# Mutating an antibody Fv against an ArsR family regulator

The target is an ArsR family transcriptional regulator from Thermoprotei.

Target sequence: MTSNIKKDFIERVLSSPGRYRVLKYLLINGGGNINKISRELDLSYSLVKKYLEEMISVGIVEEIRLGRTRYFTPVWTDPRLRILKELIDSEREE

Starting Fv, with heavy (HC) and light (LC) chains each numbered sequentially: VH: QVQLQESGPGLVKPSQTLSLTCTVSAYSITNYNYWNWIRQHPGKGLEWIGYIFYTGSTDYNPSLKSRVTISRDTSKNQFSLKLSSVTAADTAVYYCARRYGSVYFSSWGQGTTLTVSS VL: DIQMTQSPSSLSASVGDRVTITCRASQNINYNLAWYQQKPGKVPKPLIYSADRLASGVPSRFSGSGSGTDFTLTISSLQPEDVATYFCHQNFIGQHTFGAGTKLELK

Predicted structure:
Amino acid sequence: MTSNIKKDFIERVLSSPGRYRVLKYLLINGGGNINKISRELDLSYSLVKKYLEEMISVGIVEEIRLGRTRYFTPVWTDPRLRILKELIDSEREE
Amino acid sequence: QVQLQESGPGLVKPSQTLSLTCTVSAYSITNYNYWNWIRQHPGKGLEWIGYIFYTGSTDYNPSLKSRVTISRDTSKNQFSLKLSSVTAADTAVYYCARRYGSVYFSSWGQGTTLTVSS
Amino acid sequence: DIQMTQSPSSLSASVGDRVTITCRASQNINYNLAWYQQKPGKVPKPLIYSADRLASGVPSRFSGSGSGTDFTLTISSLQPEDVATYFCHQNFIGQHTFGAGTKLELK
Repeated sequence: MTSNIKKDFIERVLSSPGRYRVLKYLLINGGGNINKISRELDLSYSLVKKYLEEMISVGIVEEIRLGRTRYFTPVWTDPRLRILKELIDSEREE
Repeated sequence: QVQLQESGPGLVKPSQTLSLTCTVSAYSITNYNYWNWIRQHPGKGLEWIGYIFYTGSTDYNPSLKSRVTISRDTSKNQFSLKLSSVTAADTAVYYCARRYGSVYFSSWGQGTTLTVSS
Repeated sequence: DIQMTQSPSSLSASVGDRVTITCRASQNINYNLAWYQQKPGKVPKPLIYSADRLASGVPSRFSGSGSGTDFTLTISSLQPEDVATYFCHQNFIGQHTFGAGTKLELK
């Protein structure tokens, strides 16, 4: 039995304000760690962790280390992420 | 068009606390944005100091974190920088700047010069 | 900390010359890099974002290239109004670091 989560990524993110806010945060900041994302977005640590793990499982987010700290960054080789970032940038307020 | 304007004393004595305010016009600081302080030392490059996010959350340059506080007054549409225990090394032009959905600072204030007298 | 090494620190070029300025990041920052122009007495102005995208209102003679650690700003044909100091800026994982700048002068 095959999960369709990977095939439905755009629909899943766009229909979920929490997931969209986390992904947007990563795209405009180049990445982040769970504690900082949780604090800045006012989302629980467990919820942010869940969303990041989902995004890792579909291959749009990866975990990296900078020194002792674990960070999560968009997989920039995925062309959908660069397109989505451009769309977000076009939504600037007047 | 959004406009940012720095204000502050211009001259501060060593060991005192610098206090600068950025007044934002034509855009609410409670709308989605990162509200930043950046400084430029004489004849040198730019250094990011920190930001206050539209939610009130802050983050700071690790090299300055122990001396920096950024806060806001939403009723006046202002955000402020306090930098404690200043030395001559803190002499610079201080800018406020905003960042929305890109990796660059799209709108800048005119800058205000701070001199720390030795 | 992510260091940005910018080169050259200064250069002189003639009107019409192709000018190339580089930045190197101390680690992979993907394409999280911007370029700024600062004219004497003025605030910095964005030129390039996301390594290779032209900011609004910037002449097409400016271009950016690179990803990962090595980035280039190119002016295809230098104009007199391009005399300025140029900075790169990285925003990888919420950190902000600027290159030391390149002062561009006319010969």

All structures and binding effects described here are computed, and only experiments could confirm them.

## Step 1: HC position 31

The mutation puts lysine in place of HC Asn31, a CDR-H1 residue that grazes the target's Glu93. The binder bearing lysine is predicted to stick about as well as the starting design, which remains the current lead. Lysine finds no lasting partner, so a nearby acid apparently does not guarantee a salt bridge.

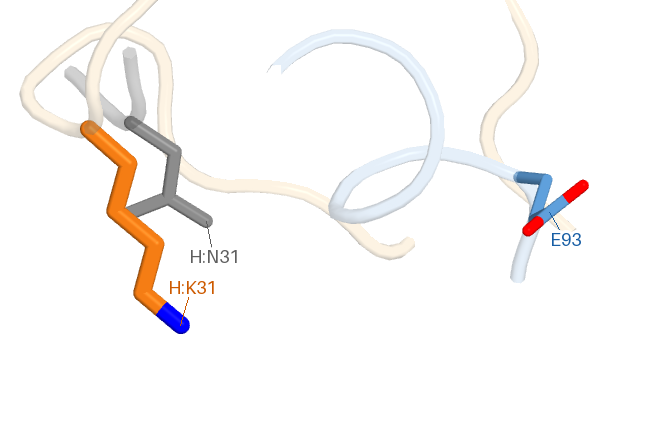
Lysine in place of HC Asn31 near the target's Glu93, with the old side chain gray, the new one orange and target residues blue. Only one of the repeated predictions is pictured each time, with dashes for its possible hydrogen bonds; the text follows the consensus of the predictions, so the two can differ.

## Step 2: LC position 32

Glutamine goes in place of LC Asn32, which lies in CDR-L1 and only brushes the target's Gly30 and Trp76. In the model, this variant engages the target more strongly and becomes the current lead. Glutamine hydrogen-bonds to the target backbone at Ile28 and Asn29 and rests against Gly30. Its extra methylene probably brings the amide within reach, outweighing the packing lost by LC Arg53, Phe92 and Ile93.

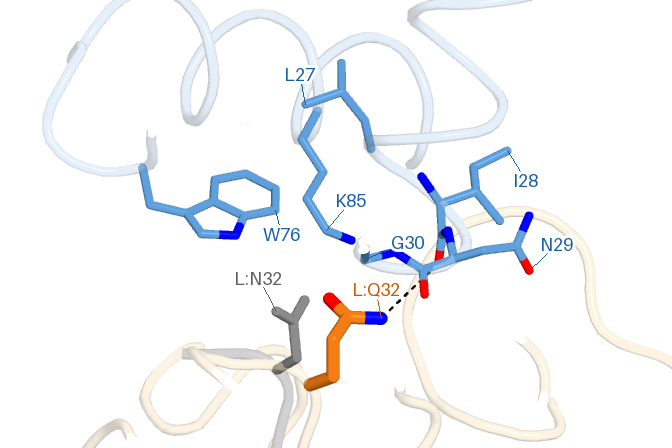
Glutamine in place of LC Asn32, with target residues Leu27 to Gly30, Trp76 and Lys85.

## Step 3: HC position 59

Serine goes in place of HC Asp59, a CDR-H2 residue that lies against the target's Lys36 and forms a salt bridge with it. The serine binder should bind about as avidly as the current lead, which is kept. Serine hydrogen-bonds to the same lysine, suggesting that a neutral polar partner suffices here.

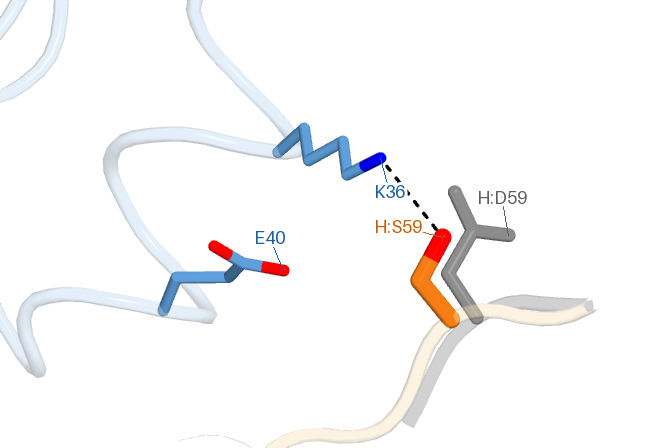
Serine in place of HC Asp59, with the target's Lys36 and Glu40.

## Step 4: HC position 101 and LC position 94

Asparagine goes in place of both HC Gly101 in CDR-H3 and LC Gly94 in CDR-L3. In the current lead, the first barely reaches the target's Ile28 and Asp89, and the second its Asn29 and Lys36. The double substitution enhances predicted affinity, and both mutations are carried forward.

HC Asn101 hydrogen-bonds to the target's Lys24 and Glu91, makes backbone-mediated bonds with Lys85 and Ile88, and packs against Ile28 and Ile88. LC Asn94 nestles against the target's Asn29, with a hydrogen bond between their backbones. Filling vacant space with polar side chains plausibly outweighs the hydrogen bonds lost by HC Tyr100, Ser102 and Tyr104, though neither mutation can be credited alone.

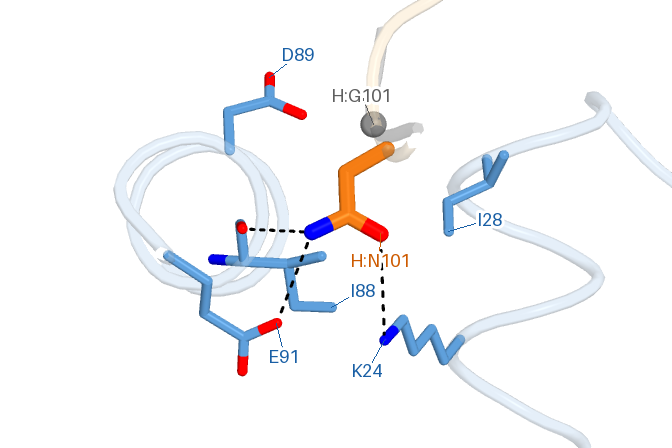
Asparagine in place of HC Gly101, with the target's Lys24, Ile28, Ile88, Asp89 and Glu91.

## Step 5: HC position 31

Arginine goes in place of HC Asn31, which now has no stable contact with the target. The computed change in binding is negligible, and the current lead stands. Arginine reaches the backbone of Glu94, the target's terminal residue, but a bond to a presumably mobile chain end may be worth little.

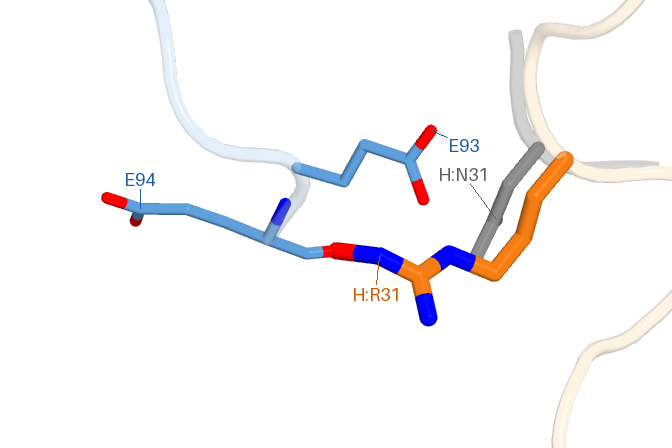
Arginine in place of HC Asn31, with the target's Glu93 and Glu94.

## Step 6: HC position 106

Valine goes in place of HC Ser106, a CDR-H3 residue hydrogen-bonded to the target's Glu93. With this variant, binding is expected to stay roughly level, so serine is retained. Valine lacks the hydroxyl and holds no contact, again suggesting that individual bonds to the target's tail contribute little.

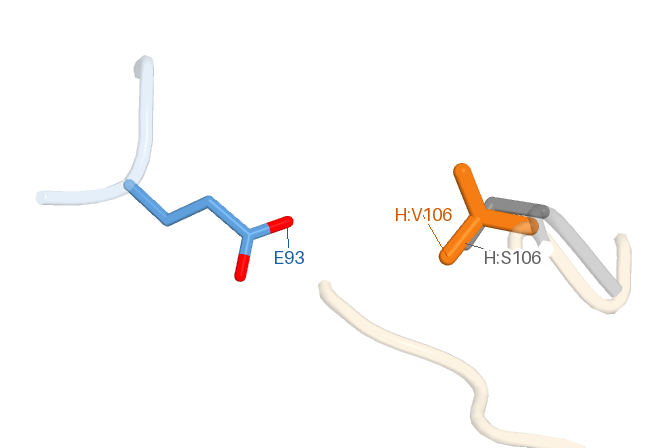
Valine in place of HC Ser106, beside the target's Glu93.

## Step 7: LC position 95

Serine goes in place of LC Gln95, a CDR-L3 residue in glancing contact with the target's Lys36. The binder bearing serine is predicted to stick less well than the current lead and is set aside. Serine makes no lasting contact, and LC Phe92 loses its packing against the target's Thr73. So little direct contact is lost that glutamine may matter mainly for the loop's shape.

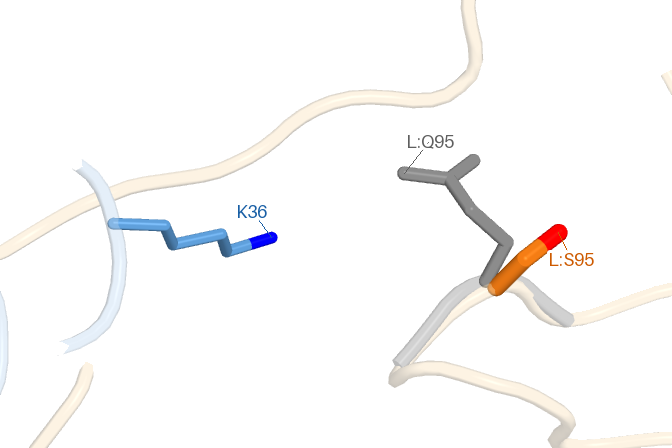
Serine in place of LC Gln95, near the target's Lys36.

## Step 8: HC positions 100 and 101

Glutamate goes in place of HC Tyr100, and tyrosine in place of HC Asn101. Tyr100 rests on the target's Glu93, while Asn101 bonds with its Lys24, Lys85, Ile88 and Glu91 and packs against Ile28 and Ile88. The modelled variant engages the target less strongly than the current lead, and neither mutation is kept.

HC Glu100 lies against the target's Arg92 without a salt bridge. HC Tyr101 touches its Lys24, Ile28, Ile88, Glu91 and Arg92 but forms none of asparagine's hydrogen bonds. Losing that network, or bringing an acid toward an acidic tail, could each be responsible.

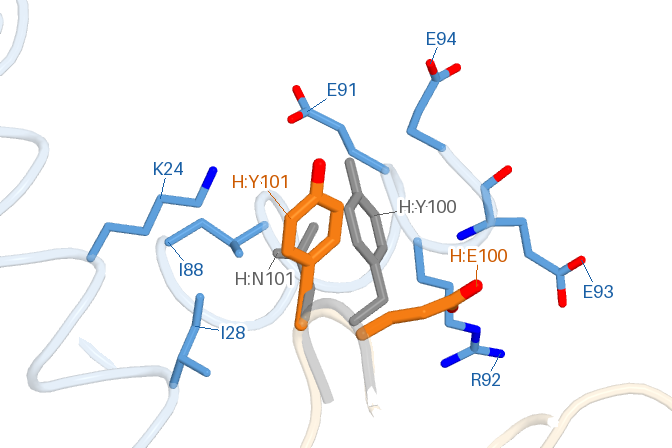
Glutamate in place of HC Tyr100 and tyrosine in place of HC Asn101, with the target's Lys24, Ile28, Ile88 and Glu91 to Glu94.

## Step 9: HC position 53

Tyrosine goes in place of HC Phe53, whose ring in CDR-H2 lies against the target's Glu40. The tyrosine binder should bind about as avidly as the current lead, which is unchanged. The ring packs as before, and the added hydroxyl finds no target partner. HC Arg99 gains a bond to the backbone of the target's Ile28, without evident benefit.

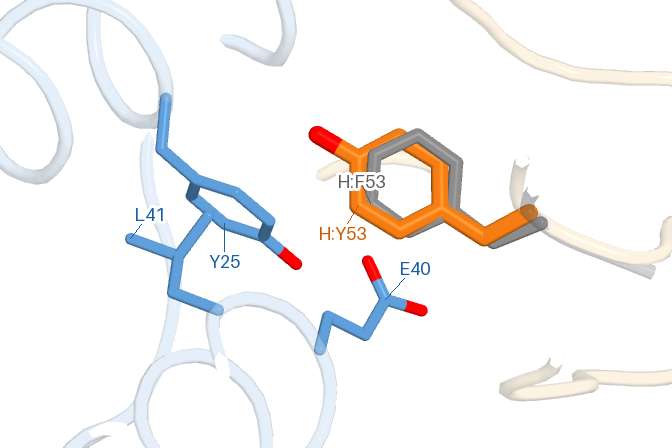
Tyrosine in place of HC Phe53, with the target's Tyr25, Glu40 and Leu41.

## Step 10: LC position 30

Phenylalanine goes in place of LC Asn30, a CDR-L1 residue resting on the target's Trp76. The substitution is essentially neutral for predicted affinity and is not adopted. Phenylalanine also packs against Trp76, and despite small contact gains elsewhere, an aromatic partner seems to offer no advantage here.

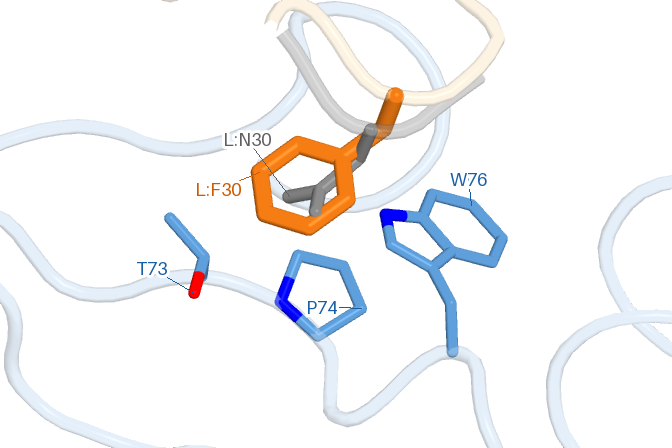
Phenylalanine in place of LC Asn30, with the target's Thr73, Pro74 and Trp76.

## Step 11: HC position 34

Asparagine goes in place of HC Tyr34, which hydrogen-bonds from CDR-H1 to the target's Asn29 and Glu40. The computed change in binding is a large decrease, so tyrosine stays. Asparagine holds no target contact. Although it can form hydrogen bonds, it is probably too short to reach the partners that tyrosine's hydroxyl bridges.

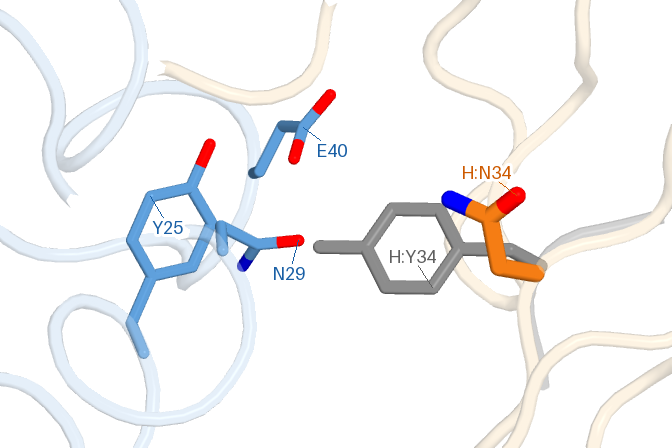
Asparagine in place of HC Tyr34, with the target's Tyr25, Asn29 and Glu40.

## Step 12: HC position 57 and LC position 32

Valine goes in place of HC Ser57 in CDR-H2, and asparagine in place of LC Gln32. Serine hydrogen-bonds to the target's Arg39 and touches Glu40, while glutamine bonds to the backbone of its Ile28 and rests on Gly30. With both mutations, binding is expected to decrease, and the current lead is kept.

Valine packs against the target's Arg39 and Glu40 without a hydrogen bond, and HC Thr55 loses its bond to the Glu40 backbone. Asparagine again only skims the target's Gly30 and Trp76. Undoing step 2 probably accounts for some of the decline, leaving valine's own effect unknown.

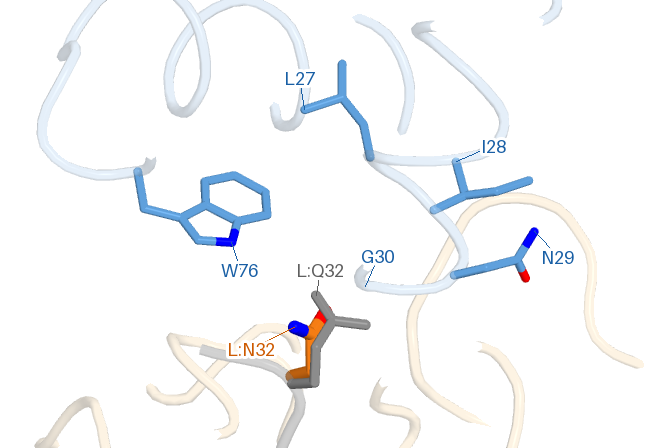
Asparagine in place of LC Gln32, with target residues Leu27 to Gly30 and Trp76.

## Step 13: LC position 93

Leucine goes in place of LC Ile93, which packs from CDR-L3 against the target's Gly31 and Tyr71 and shares a backbone hydrogen bond with its Asn29. The binder bearing leucine is predicted to stick better and becomes the current lead. Leucine keeps the same contacts, and HC Arg99 gains a bond to the backbone of the target's Ile28. That bond also appears in step 9 without benefit, so the contacts do not explain the gain; leucine's different branching may simply fit better.

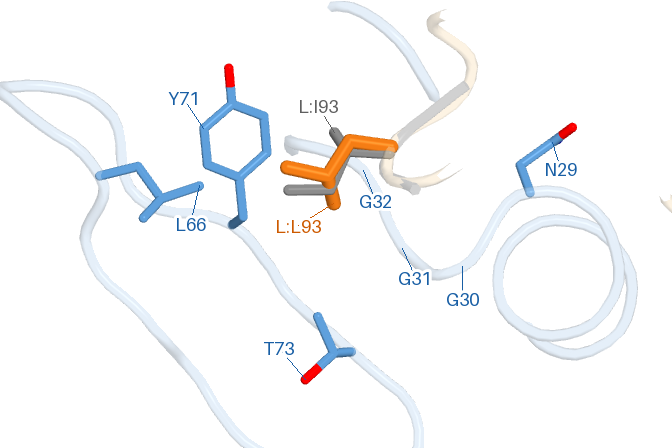
Leucine in place of LC Ile93, with target residues Asn29 to Gly32, Leu66, Tyr71 and Thr73.

## Step 14: LC position 31

Isoleucine goes in place of LC Tyr31, a CDR-L1 residue lying against the target's Trp76 and Arg82. In the model, this variant engages the target about as strongly as the current lead, which stands. Isoleucine covers both residues, suggesting that a nonpolar surface serves without a ring or hydroxyl.

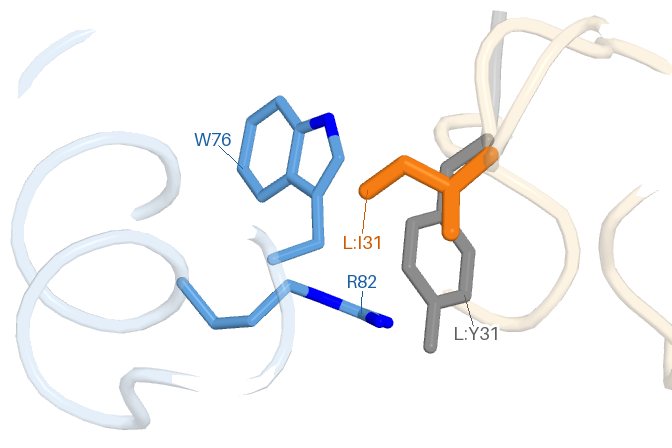
Isoleucine in place of LC Tyr31, with the target's Trp76 and Arg82.

## Step 15: HC position 53

Lysine goes in place of HC Phe53, the ring against the target's Glu40. The lysine binder should bind far less avidly than the current lead and is dropped. Its pose is too uncertain for contacts to be assigned. Since tyrosine is tolerated, the position probably needs a broad ring more than a charge complementary to Glu40.

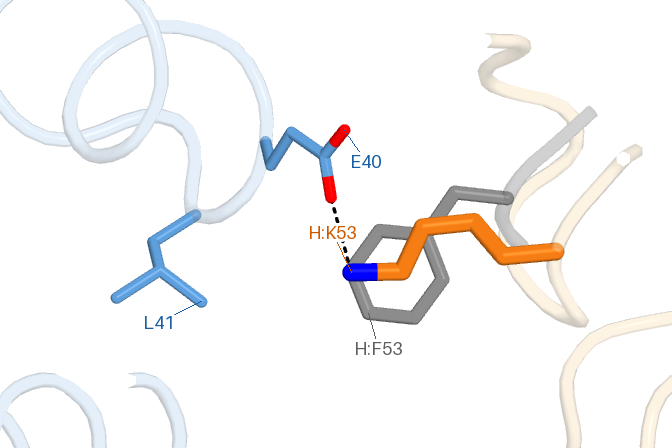
Lysine in place of HC Phe53, with the target's Glu40 and Leu41.

## Step 16: LC position 31

Glycine goes in place of LC Tyr31, which covers the target's Trp76 and Arg82. The substitution reduces predicted affinity, so tyrosine remains. Glycine holds neither contact, and although a few others form nearby, LC Asp52 loses its salt bridge to the target's Arg82 and LC Asn91 its bond to the Ile28 backbone. Together with step 14, this suggests that side-chain bulk here supports the surrounding contacts.

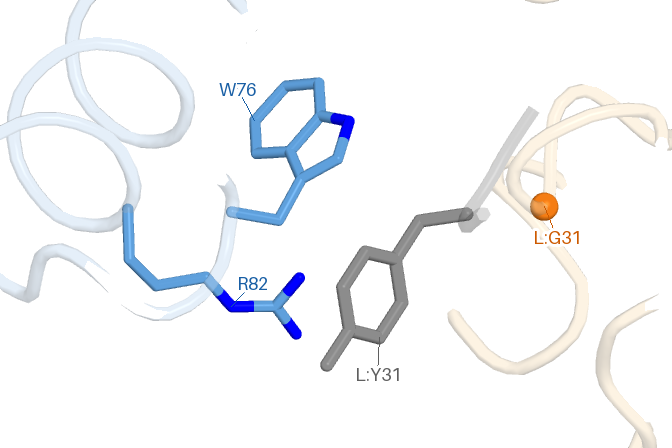
Glycine in place of LC Tyr31, with the target's Trp76 and Arg82.

## Step 17: HC position 99

Lysine goes in place of HC Arg99, which hydrogen-bonds from CDR-H3 to the target's Asn29 and the backbone of its Ile28. The computed change in binding is a decrease, and arginine is retained. Lysine keeps only the bond to Asn29, while LC Asn91, Phe92 and Asn94 also lose contacts. Arginine's broad guanidinium group probably spans partners that a single amine cannot.

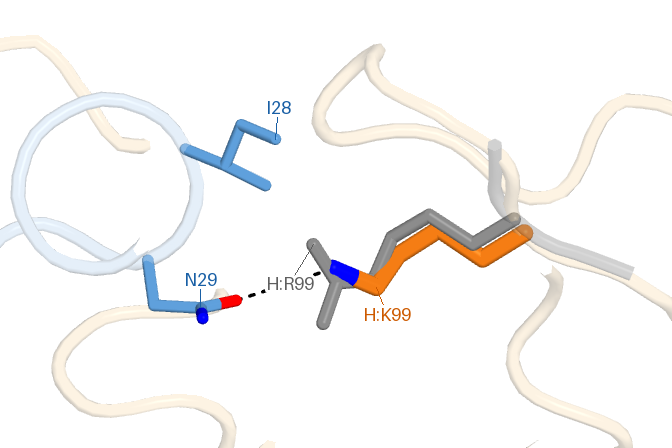
Lysine in place of HC Arg99, with the target's Ile28 and Asn29.

## The resulting design

The best design is the lead from step 13, carrying HC Asn101 and LC Gln32, Leu93 and Asn94. It is predicted to bind far better than the starting Fv, with a confidently modelled interface.

Its sequence: VH: QVQLQESGPGLVKPSQTLSLTCTVSAYSITNYNYWNWIRQHPGKGLEWIGYIFYTGSTDYNPSLKSRVTISRDTSKNQFSLKLSSVTAADTAVYYCARRYNSVYFSSWGQGTTLTVSS VL: DIQMTQSPSSLSASVGDRVTITCRASQNINYQLAWYQQKPGKVPKPLIYSADRLASGVPSRFSGSGSGTDFTLTISSLQPEDVATYFCHQNFLNQHTFGAGTKLELK

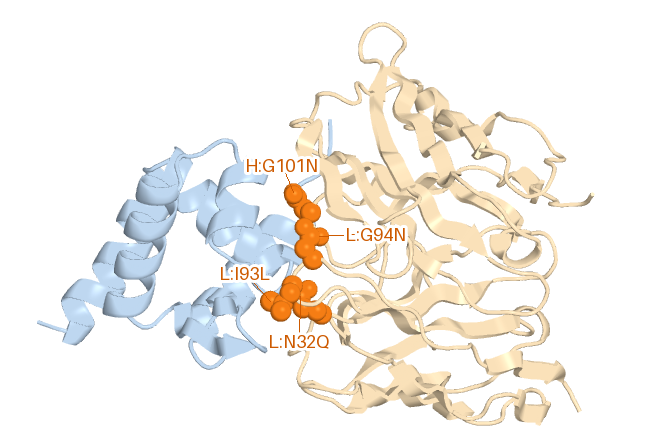
The final complex, with the target pale blue, the binder pale orange and the side chains that differ from the start as orange spheres.

## What this target wants

The predictions favor polar groups that can reach the target's helix end and loop from Leu27 to Gly31. HC Tyr34 bridges the target's Asn29 and Glu40, while HC Arg99 and LC Gln32 bond to its backbone, and shorter replacements fare worse at all three positions. Asparagines at HC 101 and LC 94, favored as a pair, extend this network.

Around these bonds, the models favor an aromatic ring at HC 53 against the target's Glu40, leucine at LC 93 against its Gly31 and Tyr71, and tyrosine or isoleucine at LC 31 over its Trp76 and Arg82. Glutamine at LC 95 is worth keeping despite its slight contact. HC 31, 59 and 106 and LC 30 tolerate the mutations tried, without predicted gain.

The predictions argue against shortening the central polar side chains, stripping away packing bulk, replacing HC Tyr100 and Asn101 together with glutamate and tyrosine, or trading a well-placed ring for a charge merely because an opposite charge lies nearby.